This walk-through follows a minibinder of 64 residues modelled against a bacterial hydrogenase maturation protease.

Target sequence: MKTLIIGCGNLLRGDDGVGPILIRRLWEIGLPEGVRVADGGTAGMDVAFQMRGADRVIIVDACRTGASPGTLYRVPGDQLEQLPPLEGINLHAFRWDHALAFGRWLLKDAYPRDITVFLIEGECFDHGAPLSPAVQARMEELAQSLATTLDTIDAVC

Starting binder, the first parent sequence: GEEELEEAYEDIMRAIEENVKDEEMREIAKNLVREAMEETEDLSNEERTRLLRRWKDRFLEFAQ

The two are predicted to dock like this:
């Protein structure tokens, strides 16, 4: 199984950097065979381009819905294709339904069928700010879970 | 500068217009470019130009 983990967001804007920072963390921990990571940037077109050749895609991004900082949401990709973006999640002008629809059109038979999006509730998005403590703690927990789960899957298979 | 950025923006928009036959998908692709310009306001004009040119090149690779 070819797995791609994409971290999206803006490193220059506090908690919006959580996706790319998680990718760096995964690379430091070590990735099993068949797993790649990529920086998806802040634009849906890059996400679409990067998905080619993957069987499974995991996307990580920040959100701002008003929940407690560090709250983790797991959203299946097919659910995002069919729903408009959540109100109040205005970290990105980027619409997930458009990005995934374009990806489906662009990639045709190569479009991955197993897409999961993890969203981490951010607290501070100021330019130059570090990850807030709650977001950093959740990011670390998720990175360890992804690295362990992928290792466990490889060991069983 | 800004003139190169505008040229790169027009170039990818033209590539989308010429290579995406479905009207709905053509508008979605154009919207993705517009969203990217909003999302990259913190980047320099040089970085934004490079991004748009890379997207055009990638898009044309897939459209073939």
């Amino acid at each position: 199984m070819k797995t791609l983990i994409i971290g999206c967001g803006n490193l220059l804007r506090g908690d919006d950097g959580v996706g790319p920072i998680l990718i760096r963390r995964l690379w430091e921990i070590g990735l099993p065979e068949g797993v790649r990571v990529a920086d998806g940037g802040t634009a849906g077109m890059d996400v679409a381009f990067q998905m080619r050749g993957a069987d499974r895609v995991i996307i990580v991004d920040a959100c701002r819905t008003g929940a407690s900082p560090g709250t983790l949401y797991r959203v299946p990709g097919d659910q995002l294709e069919q729903l408009p973006p959540l109100e109040g999640i205005n970290l990105h002008a980027f619409r997930w339904d458009h990005a995934l629809a374009f990806g489906r059109w662009l990639l045709k038979d190569a479009y991955p069928r197993d897409i999961t999006v993890f969203l981490i509730e951010g607290e501070c998005f100021d330019h130059g700010a570090p990850l807030s403590p709650a977001v950093q703690a959740r990011m670390e927990e998720l990175a360890q879970s992804l690295a362990t789960t992928l290792d466990t899957i490889d060991a069983v298979c | 500068g800004e003139e190169e950025l505008e040229e790169a923006y027009e170039d990818i928009m033209r590539a989308i217009e010429e290579n995406v036959k479905d009207e709905e998908m053509r508008e979605i692709a154009k919207n993705l470019v517009r969203e990217a310009m909003e999302e990259t306001e913190d980047l320099s004009n040089e970085e934004r130009t490079r991004l748009l040119r890379r997207w055009k090149d990638r898009f044309l690779e897939f459209a073939q």

Every structure and every verdict on binding below is a prediction, computed from a modelled interface and not measured at a bench.

### Mutant 1: Asp42Tyr

Asp42 sat in the loop between the binder's second and third helices. Its replacement by Tyr was predicted to be harmless, with binding about the same, so the parent sequence stayed as it was. Asp42 had formed a salt bridge with the target's Arg13, hydrogen-bonded to Asn10 and packed against Leu12. Tyr42 made only light contact with Leu12 and Thr42 of the target. The contacts alone do not explain why losing the charged pair cost so little.

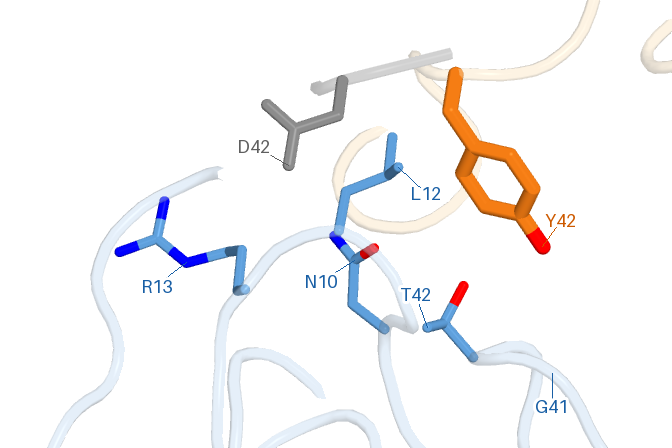
Asp42Tyr in close-up, with the old side chain in gray, the new one in orange and target residues including Asn10, Leu12 and Arg13 in blue. In every panel, a dashed line is a polar contact in that particular model; the text goes by what most predictions agree on, which may be fewer bonds.

### Mutant 2: Glu35Asn and Phe62Ala

One replacement fell in the middle of helix 2, the other near the end of helix 3. Together they left predicted affinity essentially unchanged, and neither was carried forward. Glu35 had packed on the target's Ala93 and Phe94 and hydrogen-bonded to the backbone of Arg95. Asn35 kept the packing and hydrogen-bonded to the backbone of Ala93 instead. Phe62 had covered Phe49, Arg52, Leu106 and Leu107, whereas the small Ala62 reached only Leu106. Asn is polar like Glu, which may be why it could still serve here.

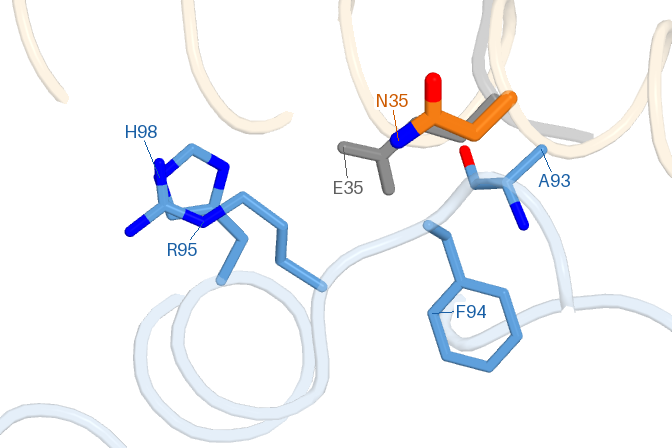
Glu35Asn in close-up, beside the target's Ala93, Phe94 and Arg95.

### Mutant 3: Phe59Met

Phe59 lay on helix 3, facing the target. The Met replacement was predicted to be neither better nor worse, and the parent sequence kept its Phe. That ring had packed on three aromatic target residues, Phe49, Phe102 and Trp105, while Met59 only grazed Phe49. So much lost contact might have been expected to matter more. One possible reason it did not is that Met is also nonpolar and suits greasy surroundings.

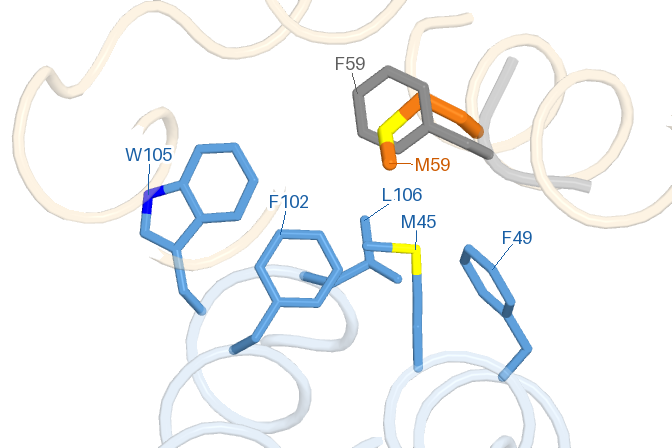
Phe59Met in close-up, near the target's Phe49, Phe102 and Trp105.

### Mutant 4: Glu39Arg and Arg54Tyr

These replacements changed the end of helix 2 and a position on helix 3. The double mutant was a better predicted binder, and both changes entered the parent sequence. Glu39 had packed on the target's Thr42, His92 and Ala93 and hydrogen-bonded to the backbone of Ala93. Arg39 formed salt bridges with Asp16 and Asp61, while its own backbone hydrogen-bonded to Asn10. Arg54 gave up a salt bridge with the target's Asp46, which Tyr54 touched only lightly. Nearby, Trp55 lost its contacts with Met45 and Asp46, but Glu41 gained a salt bridge with Arg13. A positive side chain between two target acids is a likely source of the gain, though the two replacements were not separated.

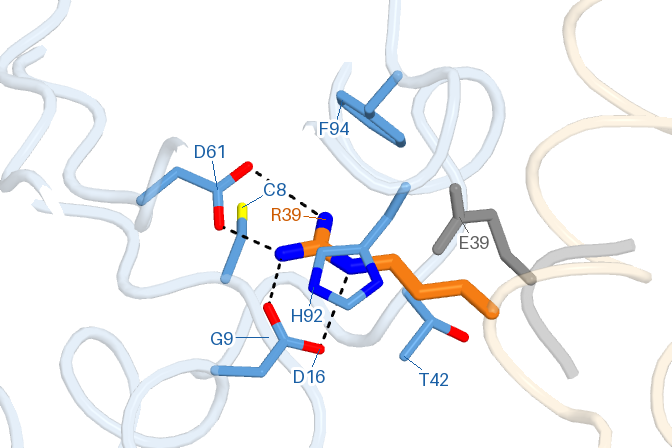
Glu39Arg in close-up, with the target's Asp16, Asp61 and Thr42.

### Mutant 5: Ile28Tyr

Ile28 belonged to the stretch of helix 2 that faced the target's His98. With Tyr in its place, the mutant was predicted to bind worse, and Ile28 was retained. Tyr28 still packed on His98 and added Ala101, and the binder's Leu32 picked up Met45. More contacts therefore did not mean better predicted binding. The larger, more polar Tyr may simply have fitted less well than compact Ile, although the contact list does not show a clash.

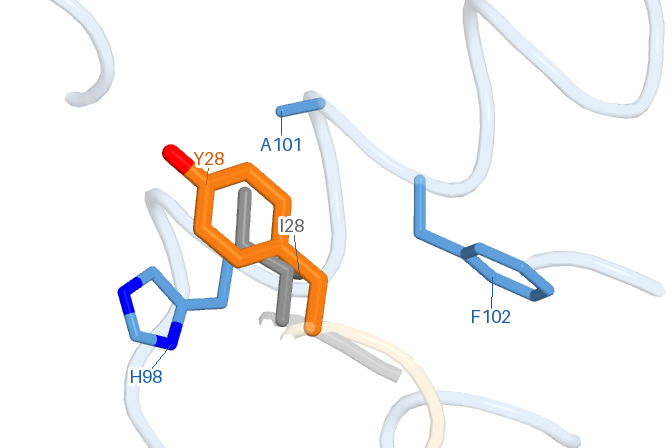
Ile28Tyr in close-up, facing the target's His98 and Ala101.

### Mutant 6: Glu41Trp and Arg58Trp

Here one Trp went into the loop after helix 2 and another into helix 3. The pair was predicted to be strongly harmful and was not kept. Glu41 had formed a salt bridge with the target's Arg13; Trp41 could only pack against it, and neighbouring Asp42 lost its own salt bridge to the same residue. At position 58, both Arg and Trp packed on Phe49. Losing negative charge around Arg13 may have contributed, but the share of each replacement is unknown.

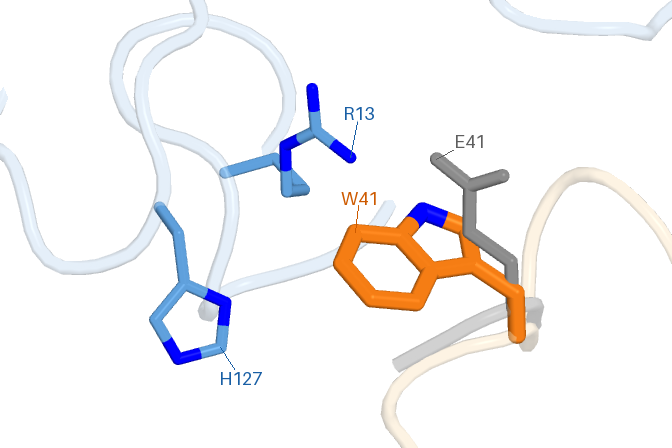
Glu41Trp in close-up, next to the target's Arg13 and His127.

### Mutant 7: Glu35Ala and Asp42Lys

Helix 2 and the following loop were changed together. This mutant was expected to be a weaker binder, so the parent sequence was unchanged. Glu35 had packed on the target's Ala93 and Arg95 and hydrogen-bonded to the backbone of Arg95; Ala35 made no steady contact. Asp42 had engaged Asn10, Leu12, Arg13 and His127, including a salt bridge with Arg13, but Lys42 kept only His127. Glu41 also lost its salt bridge with Arg13. Lys and Arg are both positive, so repulsion is a plausible part of the cost, alongside the missing Glu35 contacts.

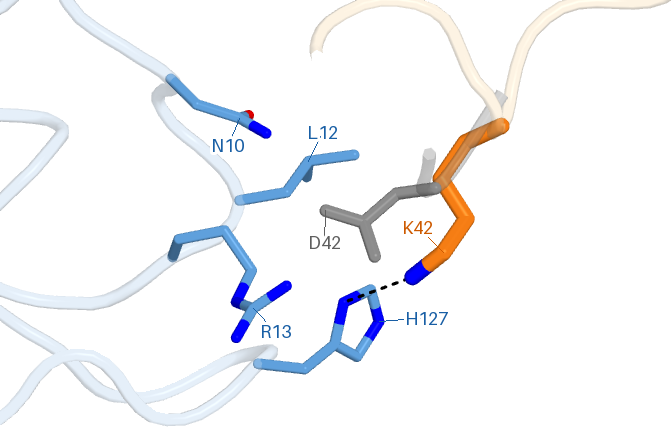
Asp42Lys in close-up, with the target's Asn10, Leu12, Arg13 and His127.

### Mutant 8: Met25Leu and Ile28Tyr

Both positions lay on helix 2, about one turn apart. The double mutant was a poorer predicted binder, and neither replacement was adopted. Met25 had packed on the target's Ala101, Phe102 and Trp105; Leu25 kept Ala101 and Trp105 but lost Phe102. Tyr28 again packed on His98 and Ala101. Since Ile28Tyr alone had also been predicted to be harmful, it may account for the result, leaving the effect of Met25Leu unclear.

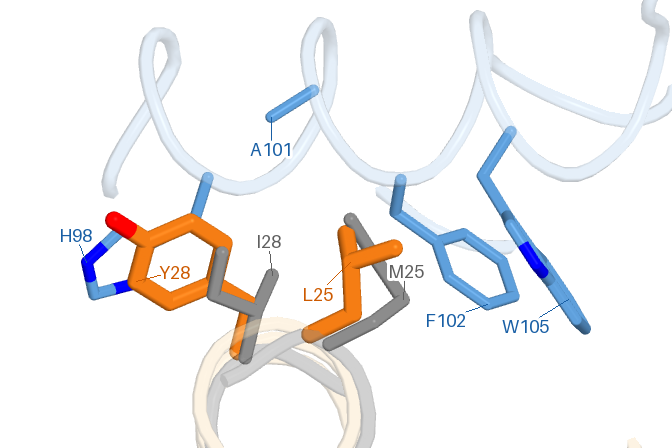
Met25Leu and Ile28Tyr in close-up, among the target's His98, Ala101, Phe102 and Trp105.

### Mutant 9: Ile28Leu and Asp42Ser

Helix 2 received a different nonpolar residue, and the loop lost an acid. Predicted affinity decreased sharply, so Ile28 and Asp42 both remained. Leu28 kept His98 and gained Phe102, yet Met25 lost its packing on Ala101 and Phe102. Ser42 kept Leu12 but not the contacts with the target's Asn10, Arg13 and His127. Ser carries no charge and so cannot replace the salt bridge with Arg13, a loss that may have added to the disturbance around Met25.

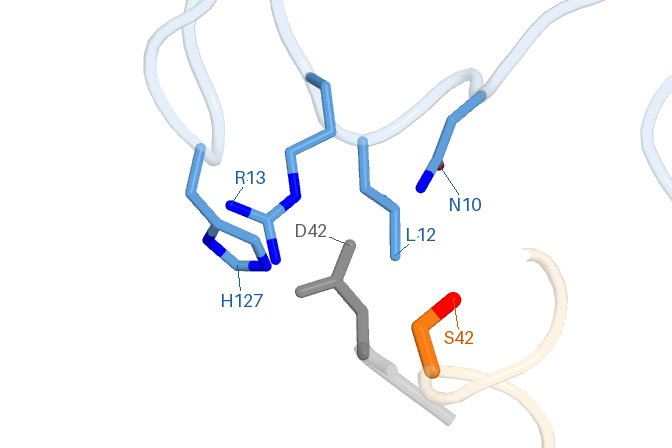
Asp42Ser in close-up, near the target's Asn10, Leu12, Arg13 and His127.

### Mutant 10: Leu32Lys and Arg58Trp

Leu32 sat at the centre of the helix 2 contact surface, while Arg58 was on helix 3. The combination was predicted to bind far worse, and it was set aside. Leu32 had packed on the target's Gly44, His98, Ala99 and Phe102, and Arg58 on Phe49. The model could not place this mutant reliably on the target, so its new contacts cannot be read. A charged Lys is a poor match for the largely nonpolar surroundings of Leu32, which may be part of the reason.

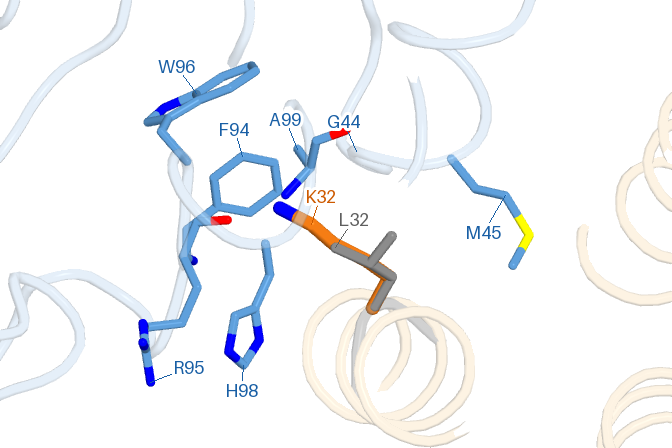
Leu32Lys in close-up, laid onto the earlier design's pose, with the target's His98, Ala99 and Gly44.

### Mutant 11: Trp55Leu

Trp55, on helix 3, was replaced by the smaller Leu. The mutant was a far better predicted binder, and Leu55 joined the parent sequence. Trp55 had packed only on the target's Ala43 since the changes at positions 39 and 54. Leu55 packed on Ala43, Met45 and Asp46. Next to it, Tyr54 now packed on Asp46 and hydrogen-bonded to it, and Leu32 gained Met45, while Glu41 lost its salt bridge with Arg13. The smaller side chain probably let this part of the interface settle closer together.

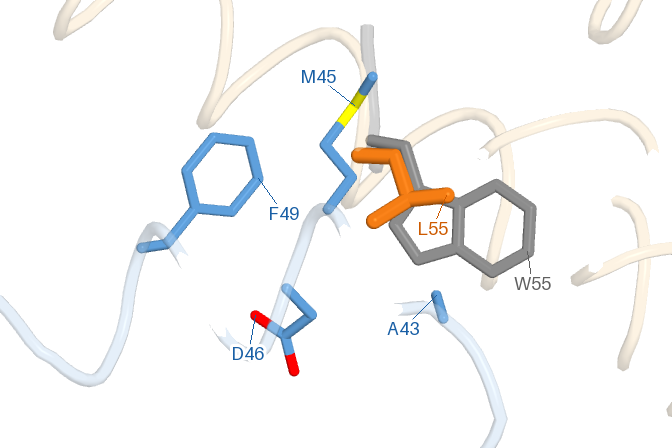
Trp55Leu in close-up, with the target's Ala43, Met45 and Asp46.

### Mutant 12: Ile28Leu

This replacement on helix 2 was now modelled by itself. It was predicted to be harmful, and Ile28 stayed. Leu28 held on to His98 and added Phe102, but Met25 lost its packing on the target's Ala101. Leu and Ile are equal in size and both nonpolar, so the difference may lie in their shape and its effect on neighbouring Met25.

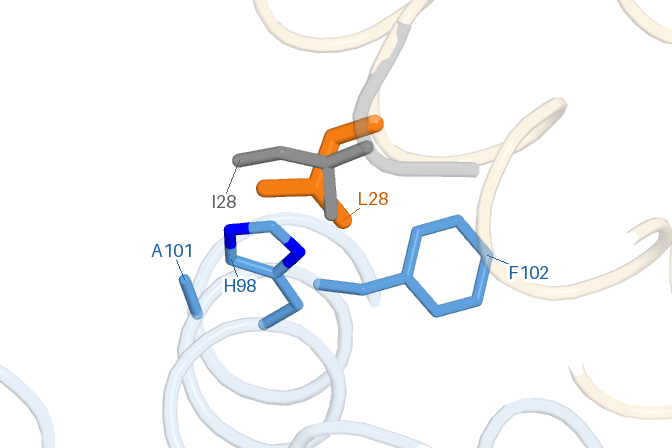
Ile28Leu in close-up, facing the target's His98, Ala101 and Phe102.

### Mutant 13: Lys21Pro and Arg58Lys

Lys21 was in the loop before helix 2, and Arg58 on helix 3. Together the replacements made no real difference to predicted binding, and the parent sequence was left alone. Lys21 had no steady contact with the target, and Pro21 merely brushed Trp105. Lys58 packed on Phe49 just as Arg58 had. Lys keeps Arg's positive charge, which may explain why the exchange was tolerated.

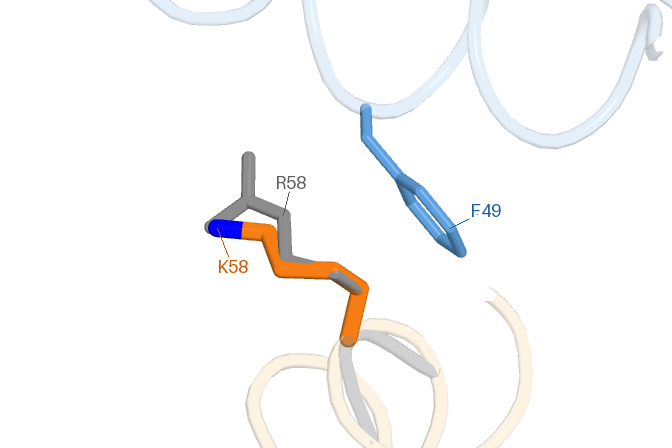
Arg58Lys in close-up, against the target's Phe49.

### Mutant 14: Phe59Tyr

On helix 3, Phe59 was replaced by its close relative Tyr. The mutant was expected to be a much weaker binder, so Phe59 was kept. Tyr59 retained Phe49, Phe102 and Trp105 and even added the target's Leu106, although the binder's Val33 lost Met45. The probable problem is the added hydroxyl, a polar group among greasy residues. That reading also fits the harmless result with nonpolar Met59.

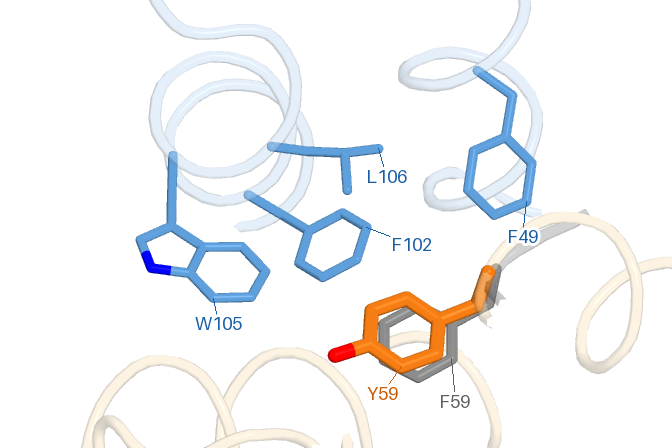
Phe59Tyr in close-up, among the target's Phe49, Phe102, Trp105 and Leu106.

### Mutant 15: Ile12Ala and Glu35Lys

Ile12, on helix 1, lay at the edge of the interface; Glu35 was on helix 2. This pair was predicted to be severely harmful, and neither change was retained. Ile12 had only lightly touched the target's Met45, while Glu35 had packed on Phe94 and Arg95. No reliable placement of the mutant emerged, so its contacts are unknown. Lys35 would bring positive charge near the target's Arg95, a likely but unproven cause.

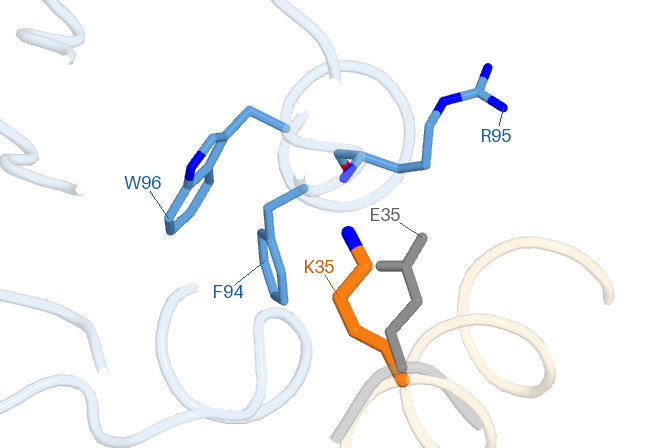
Glu35Lys in close-up, laid onto the earlier design's pose, near the target's Phe94 and Arg95.

### Mutant 16: Glu35Phe and Leu55Phe

Two Phe residues were introduced, one on helix 2 and one on helix 3. Predicted affinity decreased greatly, and the parent sequence kept Glu35 and Leu55. Phe35 packed on the target's Leu91, Phe94 and Arg95, one more residue than Glu35 had. Phe55 kept Ala43 and Met45 but lost Asp46. Elsewhere, Phe59 lost Phe49 and Asp42 lost its packing on Arg13. The bulkier ring at 55 may have pushed neighbours out of place, though the harm cannot be assigned to either replacement.

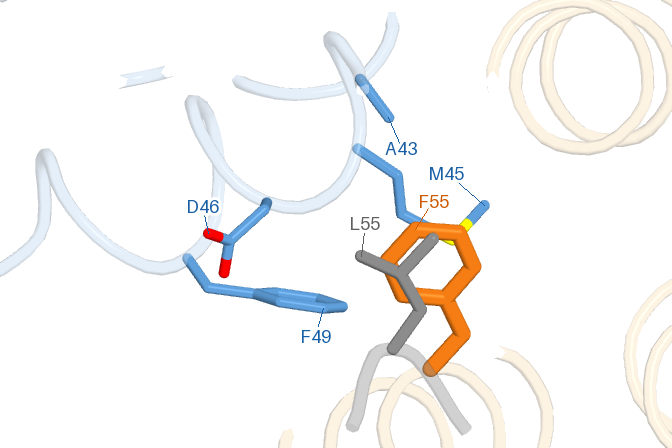
Leu55Phe in close-up, with the target's Ala43, Met45 and Asp46.

### Mutant 17: Arg58Met

Arg58 on helix 3 was changed alone, to a nonpolar side chain of similar length. The mutant was predicted to bind far worse, and Arg58 remained. Arg58 had packed on the target's Phe49, but the model gave no dependable placement for Met58. Lys had been tolerated here, so positive charge seems to matter, even though no charged target partner appeared among the contacts.

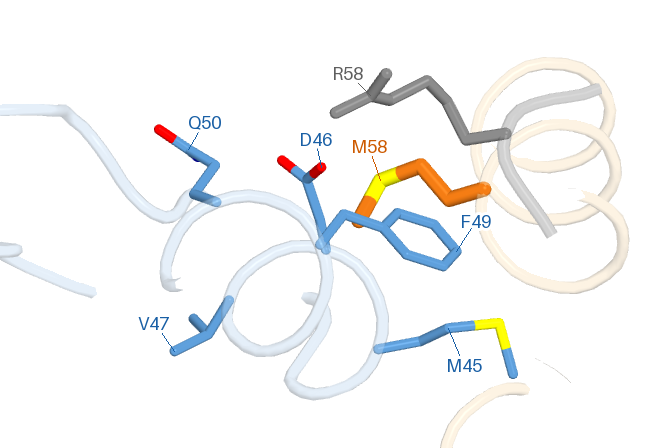
Arg58Met in close-up, laid onto the earlier design's pose, near the target's Phe49 and Asp46.

### Mutant 18: Leu43Tyr and Ala63Val

Leu43 was in the loop before helix 3, and Ala63 near the binder's end. The double mutant was predicted to be helpful, and both replacements were carried forward. Leu43 had barely met the target's Leu12, whereas Tyr43 packed on Asn10 and Leu12. Ala63 had made no steady contact; the larger Val63 packed on Trp105. Glu35 also regained Ala93. Extra surface at both sites plausibly helped, but their contributions were not separated.

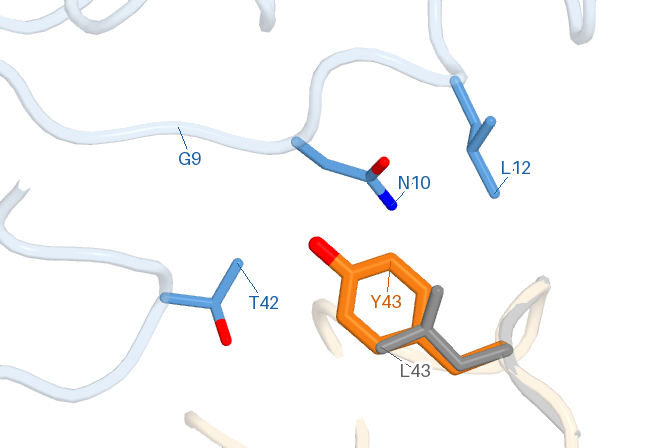
Leu43Tyr in close-up, with the target's Asn10 and Leu12.

### The final design

The best design was the last parent sequence, carrying Glu39Arg, Leu43Tyr, Arg54Tyr, Trp55Leu and Ala63Val. It was predicted to bind far better than the starting binder.

Final binder: GEEELEEAYEDIMRAIEENVKDEEMREIAKNLVREAMERTEDYSNEERTRLLRYLKDRFLEFVQ

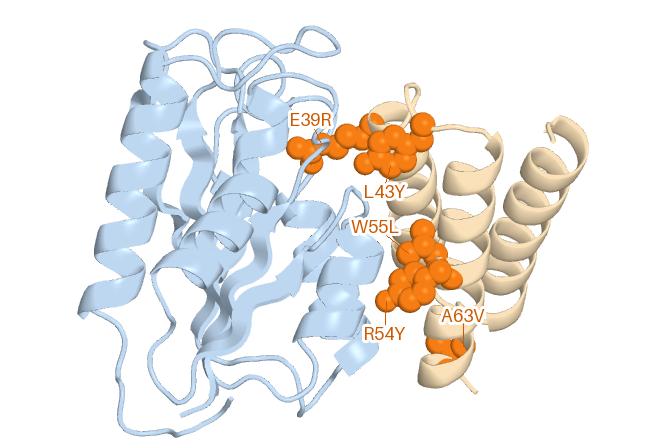
The whole final complex, with the target in pale blue, the binder in pale orange and the side chains that differ from the start as orange spheres.

### What this target wants from a binder

The predictions favor a nonpolar core on helices 2 and 3. Ile28 was best left alone, since both Leu and Tyr were predicted to be harmful there. Phe59 tolerated Met but not Tyr, which argues against a hydroxyl among Phe49, Phe102 and Trp105 of the target. Leu55 had the clearest support: it far outdid Trp, and Phe failed there, though alongside another change. Leu32 probably needs to stay nonpolar, but Lys was tested only in a pair.

Around this core, charge should match the target. Arg39 suits the target's Asp16 and Asp61, with the caution that it arrived together with Tyr54. Position 58 favors a positive side chain: Lys was tolerated, Met was not, and Trp appeared only in failing pairs. At position 35, polar Glu or Asn looks safest, while Ala, Lys and Phe all came in poorer pairs. Asp42 faces Arg13; Tyr was harmless there in the starting design, but Lys and Ser both belonged to weaker predicted binders.

At the rim, Tyr43 and Val63 are reasonable choices as a pair. The main things to avoid are polar groups in the greasy core, positive charge near Arg13 or Arg95, and bulk added for its own sake: several mutants gained contacts and were still predicted to bind worse.